Designing a nanobody against a Clan AA aspartic protease

How do you hold a surface where oily side chains sit among acids and amides? A binder has to cover the hydrophobic parts without stranding polar groups away from water. That is the problem at this site on a Clan AA aspartic protease from a Chloroflexota bacterium. All structures and binding effects here are computed predictions, with no experimental measurement behind them.

Our target: MVREDSVMGIFSVEISIGDIERRQWVDLSATVDTGGFMMSIPGSLLQAIEVTPTFTENVRMADGRTRTLDVGHVWLKLNGREVITYVAFNDDYTTPLLGSLALETLRMYVDPVEQRLLPMDSIPL

Our starting nanobody: QVQLVESGGGLVQAGDSLTLSCAASGRTSSIVLMGWFRQHPGKEREFVASIGARNGITYYADSVKGRFTISRDDVKNMVYLQMNSLKPEDTAVYYCAALARGSRTSPDTIYSYWGQGTQVTVSS

Predicted starting complex, target first:
Amino acid sequence: MVREDSVMGIFSVEISIGDIERRQWVDLSATVDTGGFMMSIPGSLLQAIEVTPTFTENVRMADGRTRTLDVGHVWLKLNGREVITYVAFNDDYTTPLLGSLALETLRMYVDPVEQRLLPMDSIPL
Amino acid sequence: QVQLVESGGGLVQAGDSLTLSCAASGRTSSIVLMGWFRQHPGKEREFVASIGARNGITYYADSVKGRFTISRDDVKNMVYLQMNSLKPEDTAVYYCAALARGSRTSPDTIYSYWGQGTQVTVSS
Repeated sequence: MVREDSVMGIFSVEISIGDIERRQWVDLSATVDTGGFMMSIPGSLLQAIEVTPTFTENVRMADGRTRTLDVGHVWLKLNGREVITYVAFNDDYTTPLLGSLALETLRMYVDPVEQRLLPMDSIPL
Repeated sequence: QVQLVESGGGLVQAGDSLTLSCAASGRTSSIVLMGWFRQHPGKEREFVASIGARNGITYYADSVKGRFTISRDDVKNMVYLQMNSLKPEDTAVYYCAALARGSRTSPDTIYSYWGQGTQVTVSS
């Protein structure tokens, strides 16, 4: 195991996800993974709160194989902020990952030293 | 809080059928998703099947699709795993698991509550 890998992209945050109609919410621990683009969550959970796919993406895996992923929309709450973002329907044995798109939409960034999320705020108005 | 108790494991022959049961108690109205996992000797737990507590939608691992069926009885707060056409490679400890609103998950799994497990052994 490499220490740098253990510091980067391995800490977890508490999030809430909800369907577009805001009828059903679940709280999850998600691993922050800035190397990934979309937030990904087991498809069985997304279906259980009635999140439906709206399109698919074809991705090329490192071994050259192509994989198709279903993609939908969820409300995402984190640290008092709430946004709509894309979510990939991942395999049911996987854990929730919070990717760079969700972080940037929330206007947050990773502090790799303290392993936490910080707001991208700058100037009071 | 949710408690889960599995039953129905045992020793069977290849080709046999077996039904596992999972009884849920406690704050069962908070359950969002129920699932079955299994752990082969020396291996990590692996997903077998899941069922949505509200919508009844099911998911299956490829290795069991067409042979296993997950179902629920909301009145009894029971989830079942009907296992048909069992193979020796299905030998494992089977765990019932639940995701409930208001519970803490870990970074390793979305399921926050787990049963003690029940052994299924399939001999050739």

Numbering runs sequentially along each chain, without an antibody scheme. The target offers hydrophobic V26, L28, P42, L45 and P96 alongside acidic E14, D27 and D92. Every change is in the binder, and each step builds on the current lead, the best design so far.

1. We begin in CDR2, with G to N at position 52, R to L at 54 and Y to I at 59. G52 grazes target A48, R54 hydrogen-bonds to target Q24, and Y59 rests against target S44, Q47 and D92. Introducing these changes sharply decreases predicted affinity, so we keep the starting design. No reliable binding pose emerges. Crowding at 52 or the loss of the arginine could be responsible.

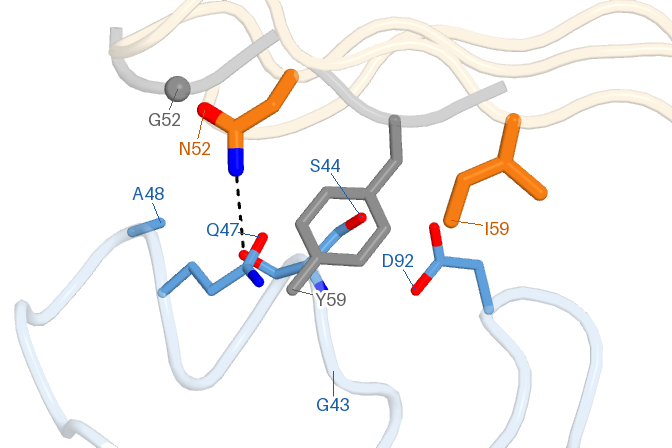
Y to I at 59 and G to N at 52, old side chains gray and new ones orange, with target S44, Q47, A48 and D92 in blue. These views use one predicted model apiece and draw its polar contacts as dashes; the text follows the consensus of the predictions, so the two can differ.

2. Next come I to A at position 57, S to G at 106 and T to I at 109, where the old residues brush target Q47, S29 and T95, respectively. This yields a binder predicted to grip less firmly than the current lead. A57 now sits against target Q47, but G106 and I109 have no lasting partners. Perhaps CDR3 loosens without its two small polar side chains.

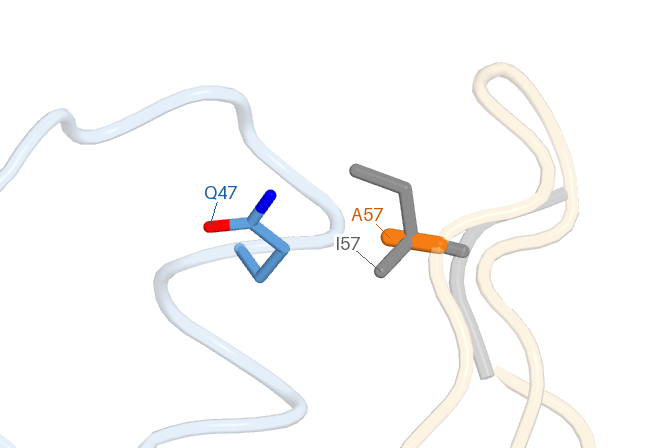
I to A at 57, with target Q47.

3. We try R to L at position 54, Y to R at 59 and R to V at 101. R54 bonds to target Q24, Y59 covers target S44, Q47 and D92, and R101 skims target W25. The computed effect is strongly unfavorable for binding, and the binder cannot be placed with confidence. Leucine at 54 is shared with step 1 and cannot make the arginine's hydrogen bond, so it is a suspect, though not an isolated cause.

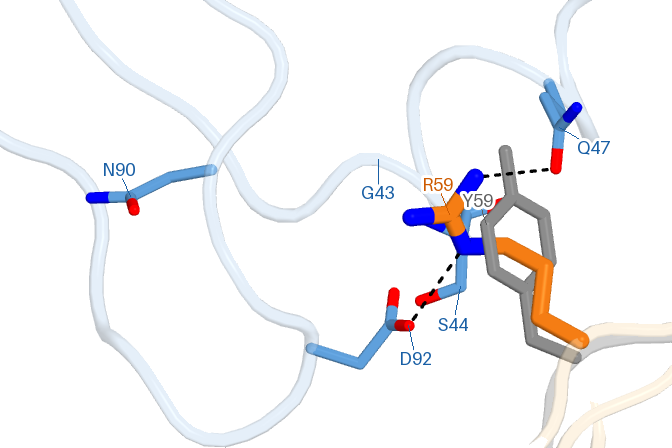
Y to R at 59, with target S44, Q47, N90 and D92.

4. Now take L to I at position 33, T to I at 105, S to A at 106 and I to N at 110. L33, in CDR1, meets target S44 and A48. T105 bonds to the backbone of target S29, a residue S106 grazes, and I110 nestles among target L28, P42, L45 and P96. With these changes, modelled binding appears greatly diminished. No dependable pose remains, plausibly because an amide suits that hydrophobic cluster poorly.

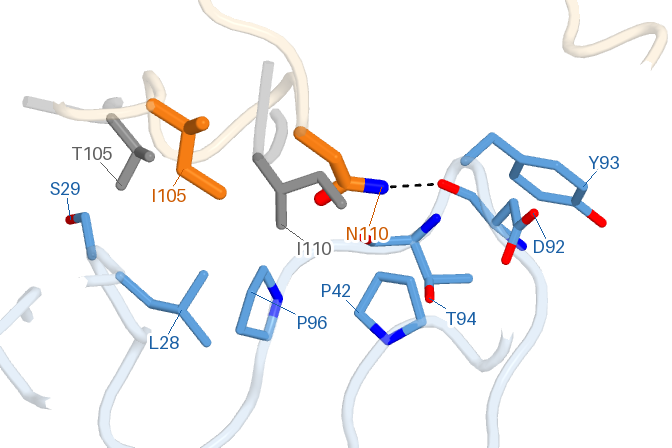
I to N at 110 and T to I at 105, with target L28, S29, P42 and P96.

5. Consider L to Y at position 33, G to A at 52, R to P at 54 and P to T at 107. On the target, L33 contacts S44 and A48, G52 brushes A48, R54 bonds to Q24, and P107 meets S12 while its backbone bonds to T95. With the binder so modified, predicted affinity falls steeply and the pose is uncertain. Extra bulk against the target helix may hurt, as may reshaping loops by adding or removing proline.

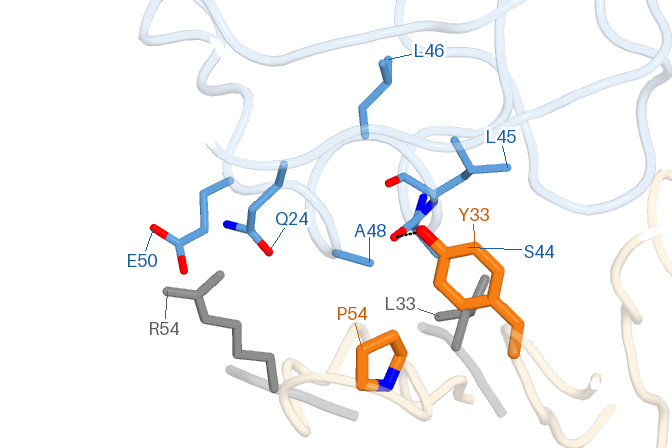
L to Y at 33 and R to P at 54, with target Q24, S44, L45 and A48.

6. We try Y to T at position 59, L to V at 99, S to P at 103 and R to D at 104. On the target, Y59 covers S44, Q47 and D92, L99 leans on L45, S103 grazes D27, and R104 forms a salt bridge with E14. The model reports greatly improved binding, and all four changes enter the current lead. V99 keeps its contact, T59 and P103 touch their partners only lightly, and D104 has no steady partner. T105 trades its bond to target S29 for packing against target D27, and the backbone bond to target T95 passes from P107 to D108. The contacts alone do not explain the gain, though proline may steady a useful CDR3 shape.

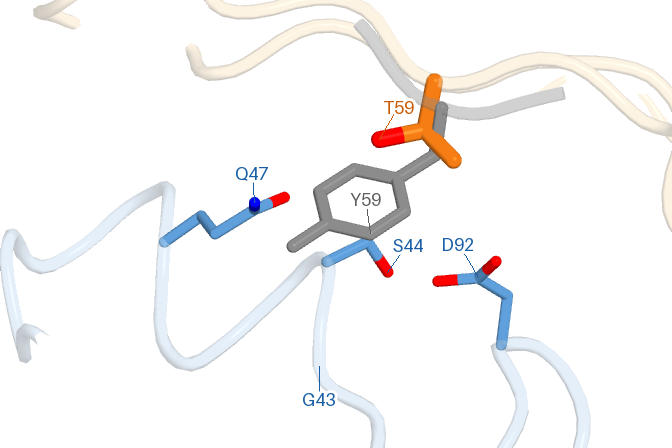
Y to T at 59, with target G43, S44, Q47 and D92.

7. Within CDR3 we make A to G at position 100, P to S at 103, S to T at 106 and T to D at 109. The old residues touch the target lightly: A100 at V26 and D27, P103 at D27, S106 at S29 and T109 at Y93. Introducing these changes leaves predicted affinity about the same, and the current lead stays. S103 settles against target D27, while T105 stops packing against target D27 and L28, and D109 finds no steady partner. Gains and losses may cancel, and proline at 103 seems dispensable here.

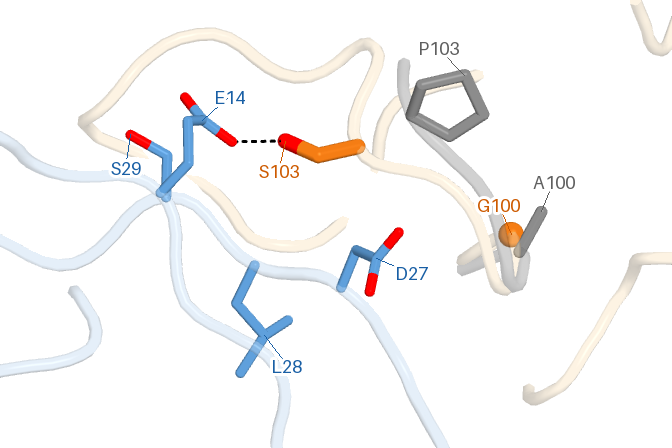
P to S at 103 and A to G at 100, with target E14, D27, L28 and S29.

8. Next are S to Y at position 50, T to A at 105, P to Q at 107 and Y to Q at 111. T105 hydrogen-bonds to target E14 and lies along target D27, L28 and S29. The others skim the target: S50 at S44, P107 at S12, S29 and T95, and Y111 at S44 and D92. This yields a binder expected to grip far less firmly, with no trustworthy pose. Alanine lacks the threonine hydroxyl, and tyrosine may crowd position 50.

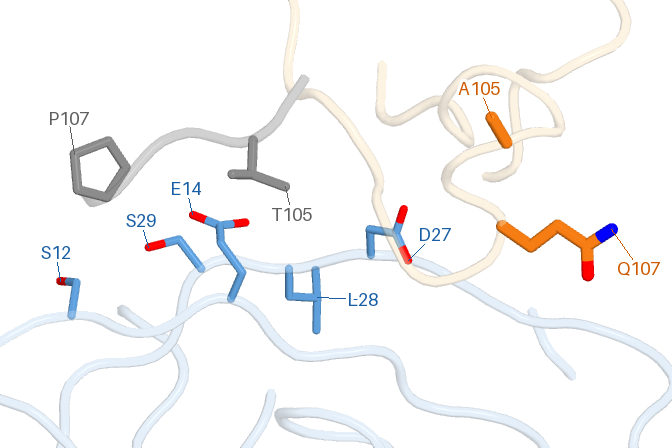
T to A at 105 and P to Q at 107, laid onto the earlier pose, with target S12, E14, D27, L28 and S29.

9. Now take T to H at position 59, V to D at 99, S to L at 106 and I to V at 110. T59 brushes target S44, Q47 and D92, and S106 brushes target S29. V99 and I110 share target L45, with I110 also reaching target L28, P42 and P96. The predicted effect is strongly unfavorable, leaving the pose unresolved. Burying a charge beside leucine is probably costly, and valine may underfill the space at 110.

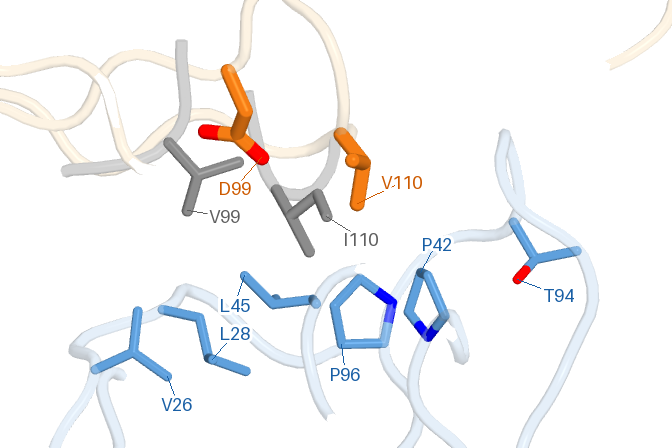
I to V at 110 and V to D at 99, with target L28, P42, L45 and P96.

10. Back in CDR2, we make G to M at position 52, N to T at 55 and I to S at 57. G52 grazes target A48, N55 bonds to the backbone of target Q47, and I57 brushes that same glutamine. In their presence, computed binding appears much diminished, and no clear pose emerges. Methionine may need room that glycine does not, and threonine may miss the backbone bond.

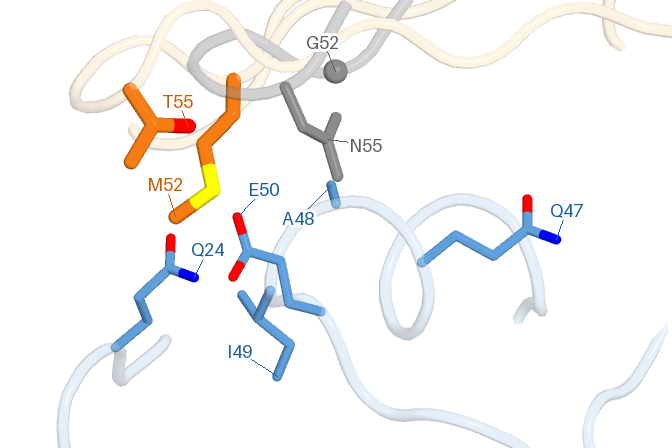
G to M at 52 and N to T at 55, with target Q24, Q47 and A48.

11. Consider N to D at position 55, P to L at 107 and D to E at 108. N55 bonds to the target Q47 backbone, P107 skims target S12, S29 and T95, and the D108 backbone bonds to target T95. Through these changes, predicted affinity falls sharply, with no reliable placement. One possible reason is that aspartate, although shaped like asparagine, cannot donate a hydrogen bond to a backbone carbonyl.

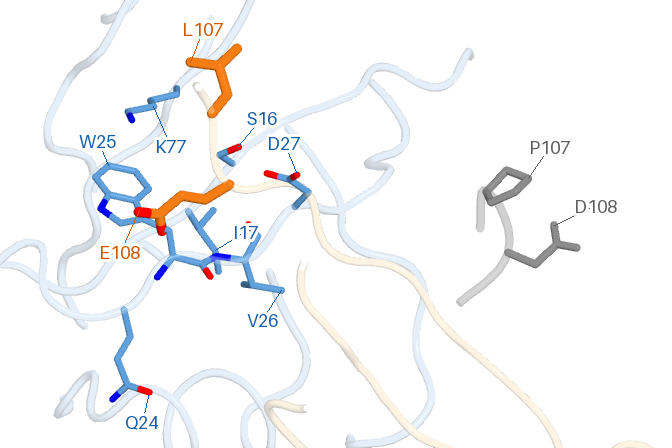
D to E at 108 and P to L at 107, laid onto the earlier pose, with target Q24, W25, V26 and D27.

12. We try I to F at position 57, V to T at 99 and G to R at 102. I57 grazes target Q47, V99 leans on target L45, and G102 brushes target D27. The model reports improved binding, and all three changes join the current lead. F57 rests against the glutamine, T99 keeps the leucine contact, and R102 only skims the aspartate. Elsewhere, N55 gains target A48, S106 bonds to target E14 and T109 meets target Y93, while T105 loses its packing against target D27 and L28. The broad aromatic face may help, but we cannot separate the contributions.

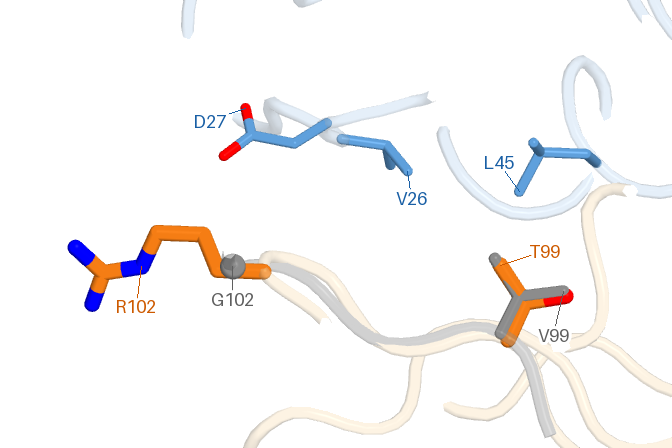
V to T at 99 and G to R at 102, with target V26, D27 and L45.

13. Next come V to N at position 32, S to H at 50 and T to Y at 99. V32 sits against target V26, S50 grazes target S44, and T99 contacts target L45. Introducing these changes greatly decreases predicted affinity, and no convincing pose survives. Asparagine may be too polar for a valine partner, and the two rings may not fit.

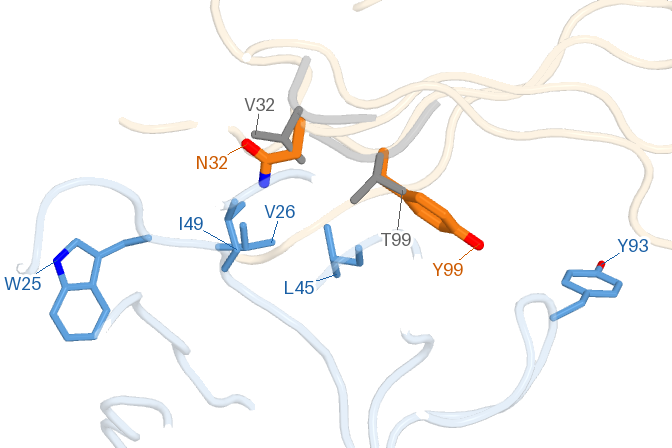
V to N at 32 and T to Y at 99, laid onto the earlier pose, with target V26, L45 and Y93.

14. Now take L to Q at position 33, F to Y at 57, A to D at 100 and D to L at 108. On the target, L33 covers S44, L45 and A48, F57 meets Q47, A100 brushes V26 and D27, and the D108 backbone bonds to T95. This yields a binder predicted to grip far less firmly, with its position uncertain. Glutamine may spoil hydrophobic packing, and the new aspartate may repel target D27.

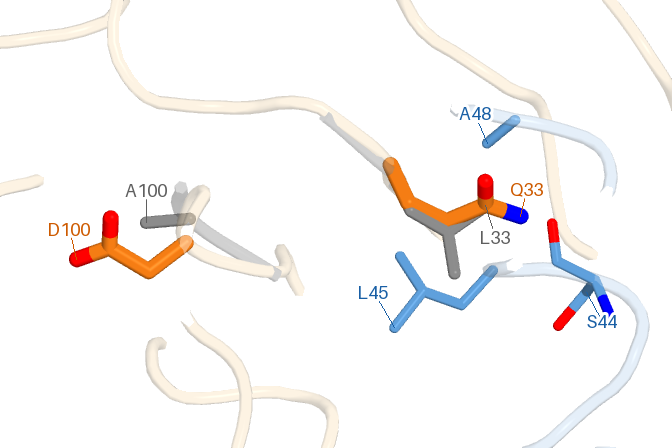
L to Q at 33 and A to D at 100, laid onto the earlier pose, with target S44, L45 and A48.

15. Consider V to W at position 32, F to L at 57 and D to L at 108. V32 contacts target V26, F57 contacts target Q47, and D108 makes its backbone bond to target T95. The computed effect is strongly unfavorable, with no dependable pose to inspect. Tryptophan may be too large, and replacing the aspartate could disturb the loop that presents that bond.

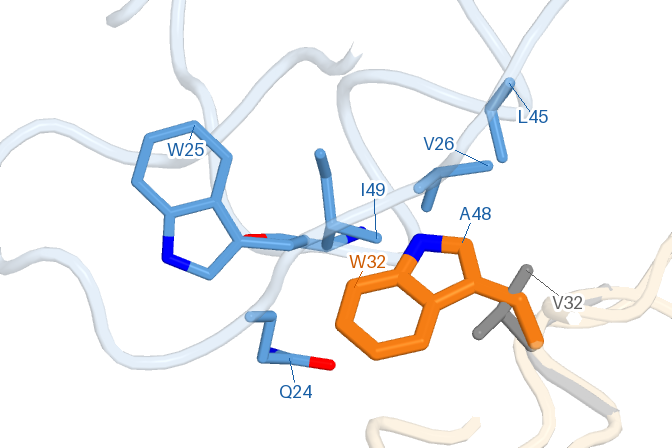
V to W at 32, laid onto the earlier pose, with target W25, V26, L45 and I49.

16. We make F to L at position 57, T to S at 109 and Y to N at 111. F57 rests on target Q47, T109 on target Y93, and Y111 skims target S44 and D92. With these changes, modelled binding appears greatly diminished, and the pose is unresolved. All three side chains shrink, so lost packing is a plausible cause.

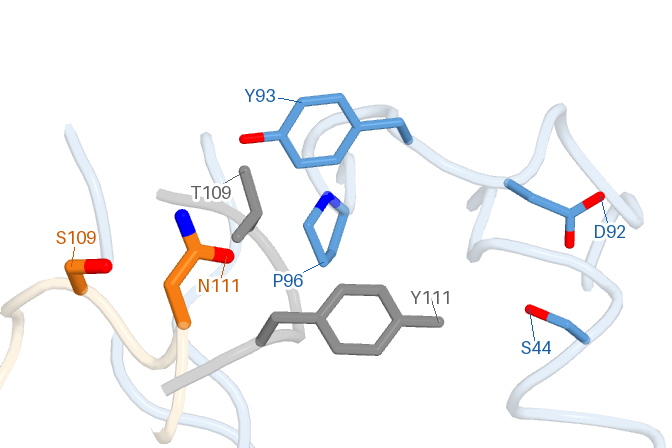
Y to N at 111 and T to S at 109, laid onto the earlier pose, with target S44, D92, Y93 and P96.

The best design overall comes from step 12. It has a confidently modelled interface and is predicted to bind far better than the start. It carries I to F at position 57, Y to T at 59, L to T at 99, G to R at 102, S to P at 103 and R to D at 104.

Its sequence: QVQLVESGGGLVQAGDSLTLSCAASGRTSSIVLMGWFRQHPGKEREFVASIGARNGFTTYADSVKGRFTISRDDVKNMVYLQMNSLKPEDTAVYYCAATARRPDTSPDTIYSYWGQGTQVTVSS

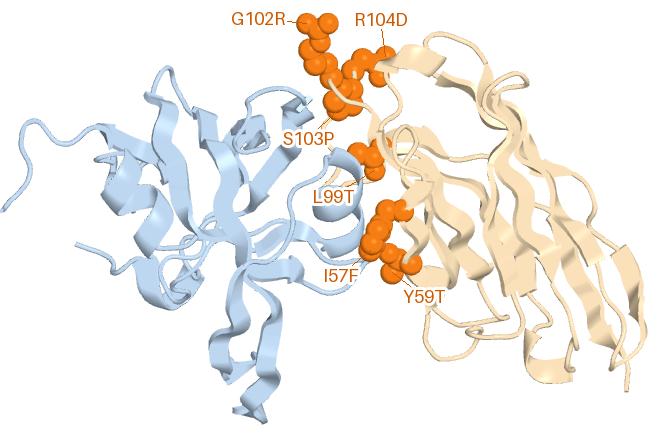
The whole final complex, target pale blue and binder pale orange, with side chains that differ from the start as orange spheres.

So what does this target want? Because the changes come in groups, each preference is an inference. The predictions favor a closely fitted aliphatic center: binder V32 on target V26, L33 on the target helix around L45, and I110 among target L28, P42, L45 and P96. Beside it, they favor a compact, uncharged valine or threonine at binder position 99.

Around that center, they favor binder R54 against target Q24, F57 against target Q47, and T109 and the framework aromatics F37, F47 and W114 around target D92 and Y93. Hydrogen bonds run from binder N55 to the target Q47 backbone, from S106 to target E14, and from the R101 and D108 backbones to target D27 and T95. The original salt bridge appears expendable.

The predictions argue against enlarging binder S50 or G52, putting large rings at 32, 33 or 99, bringing amides or charges into the hydrophobic center, and replacing R54, N55, P107 or D108.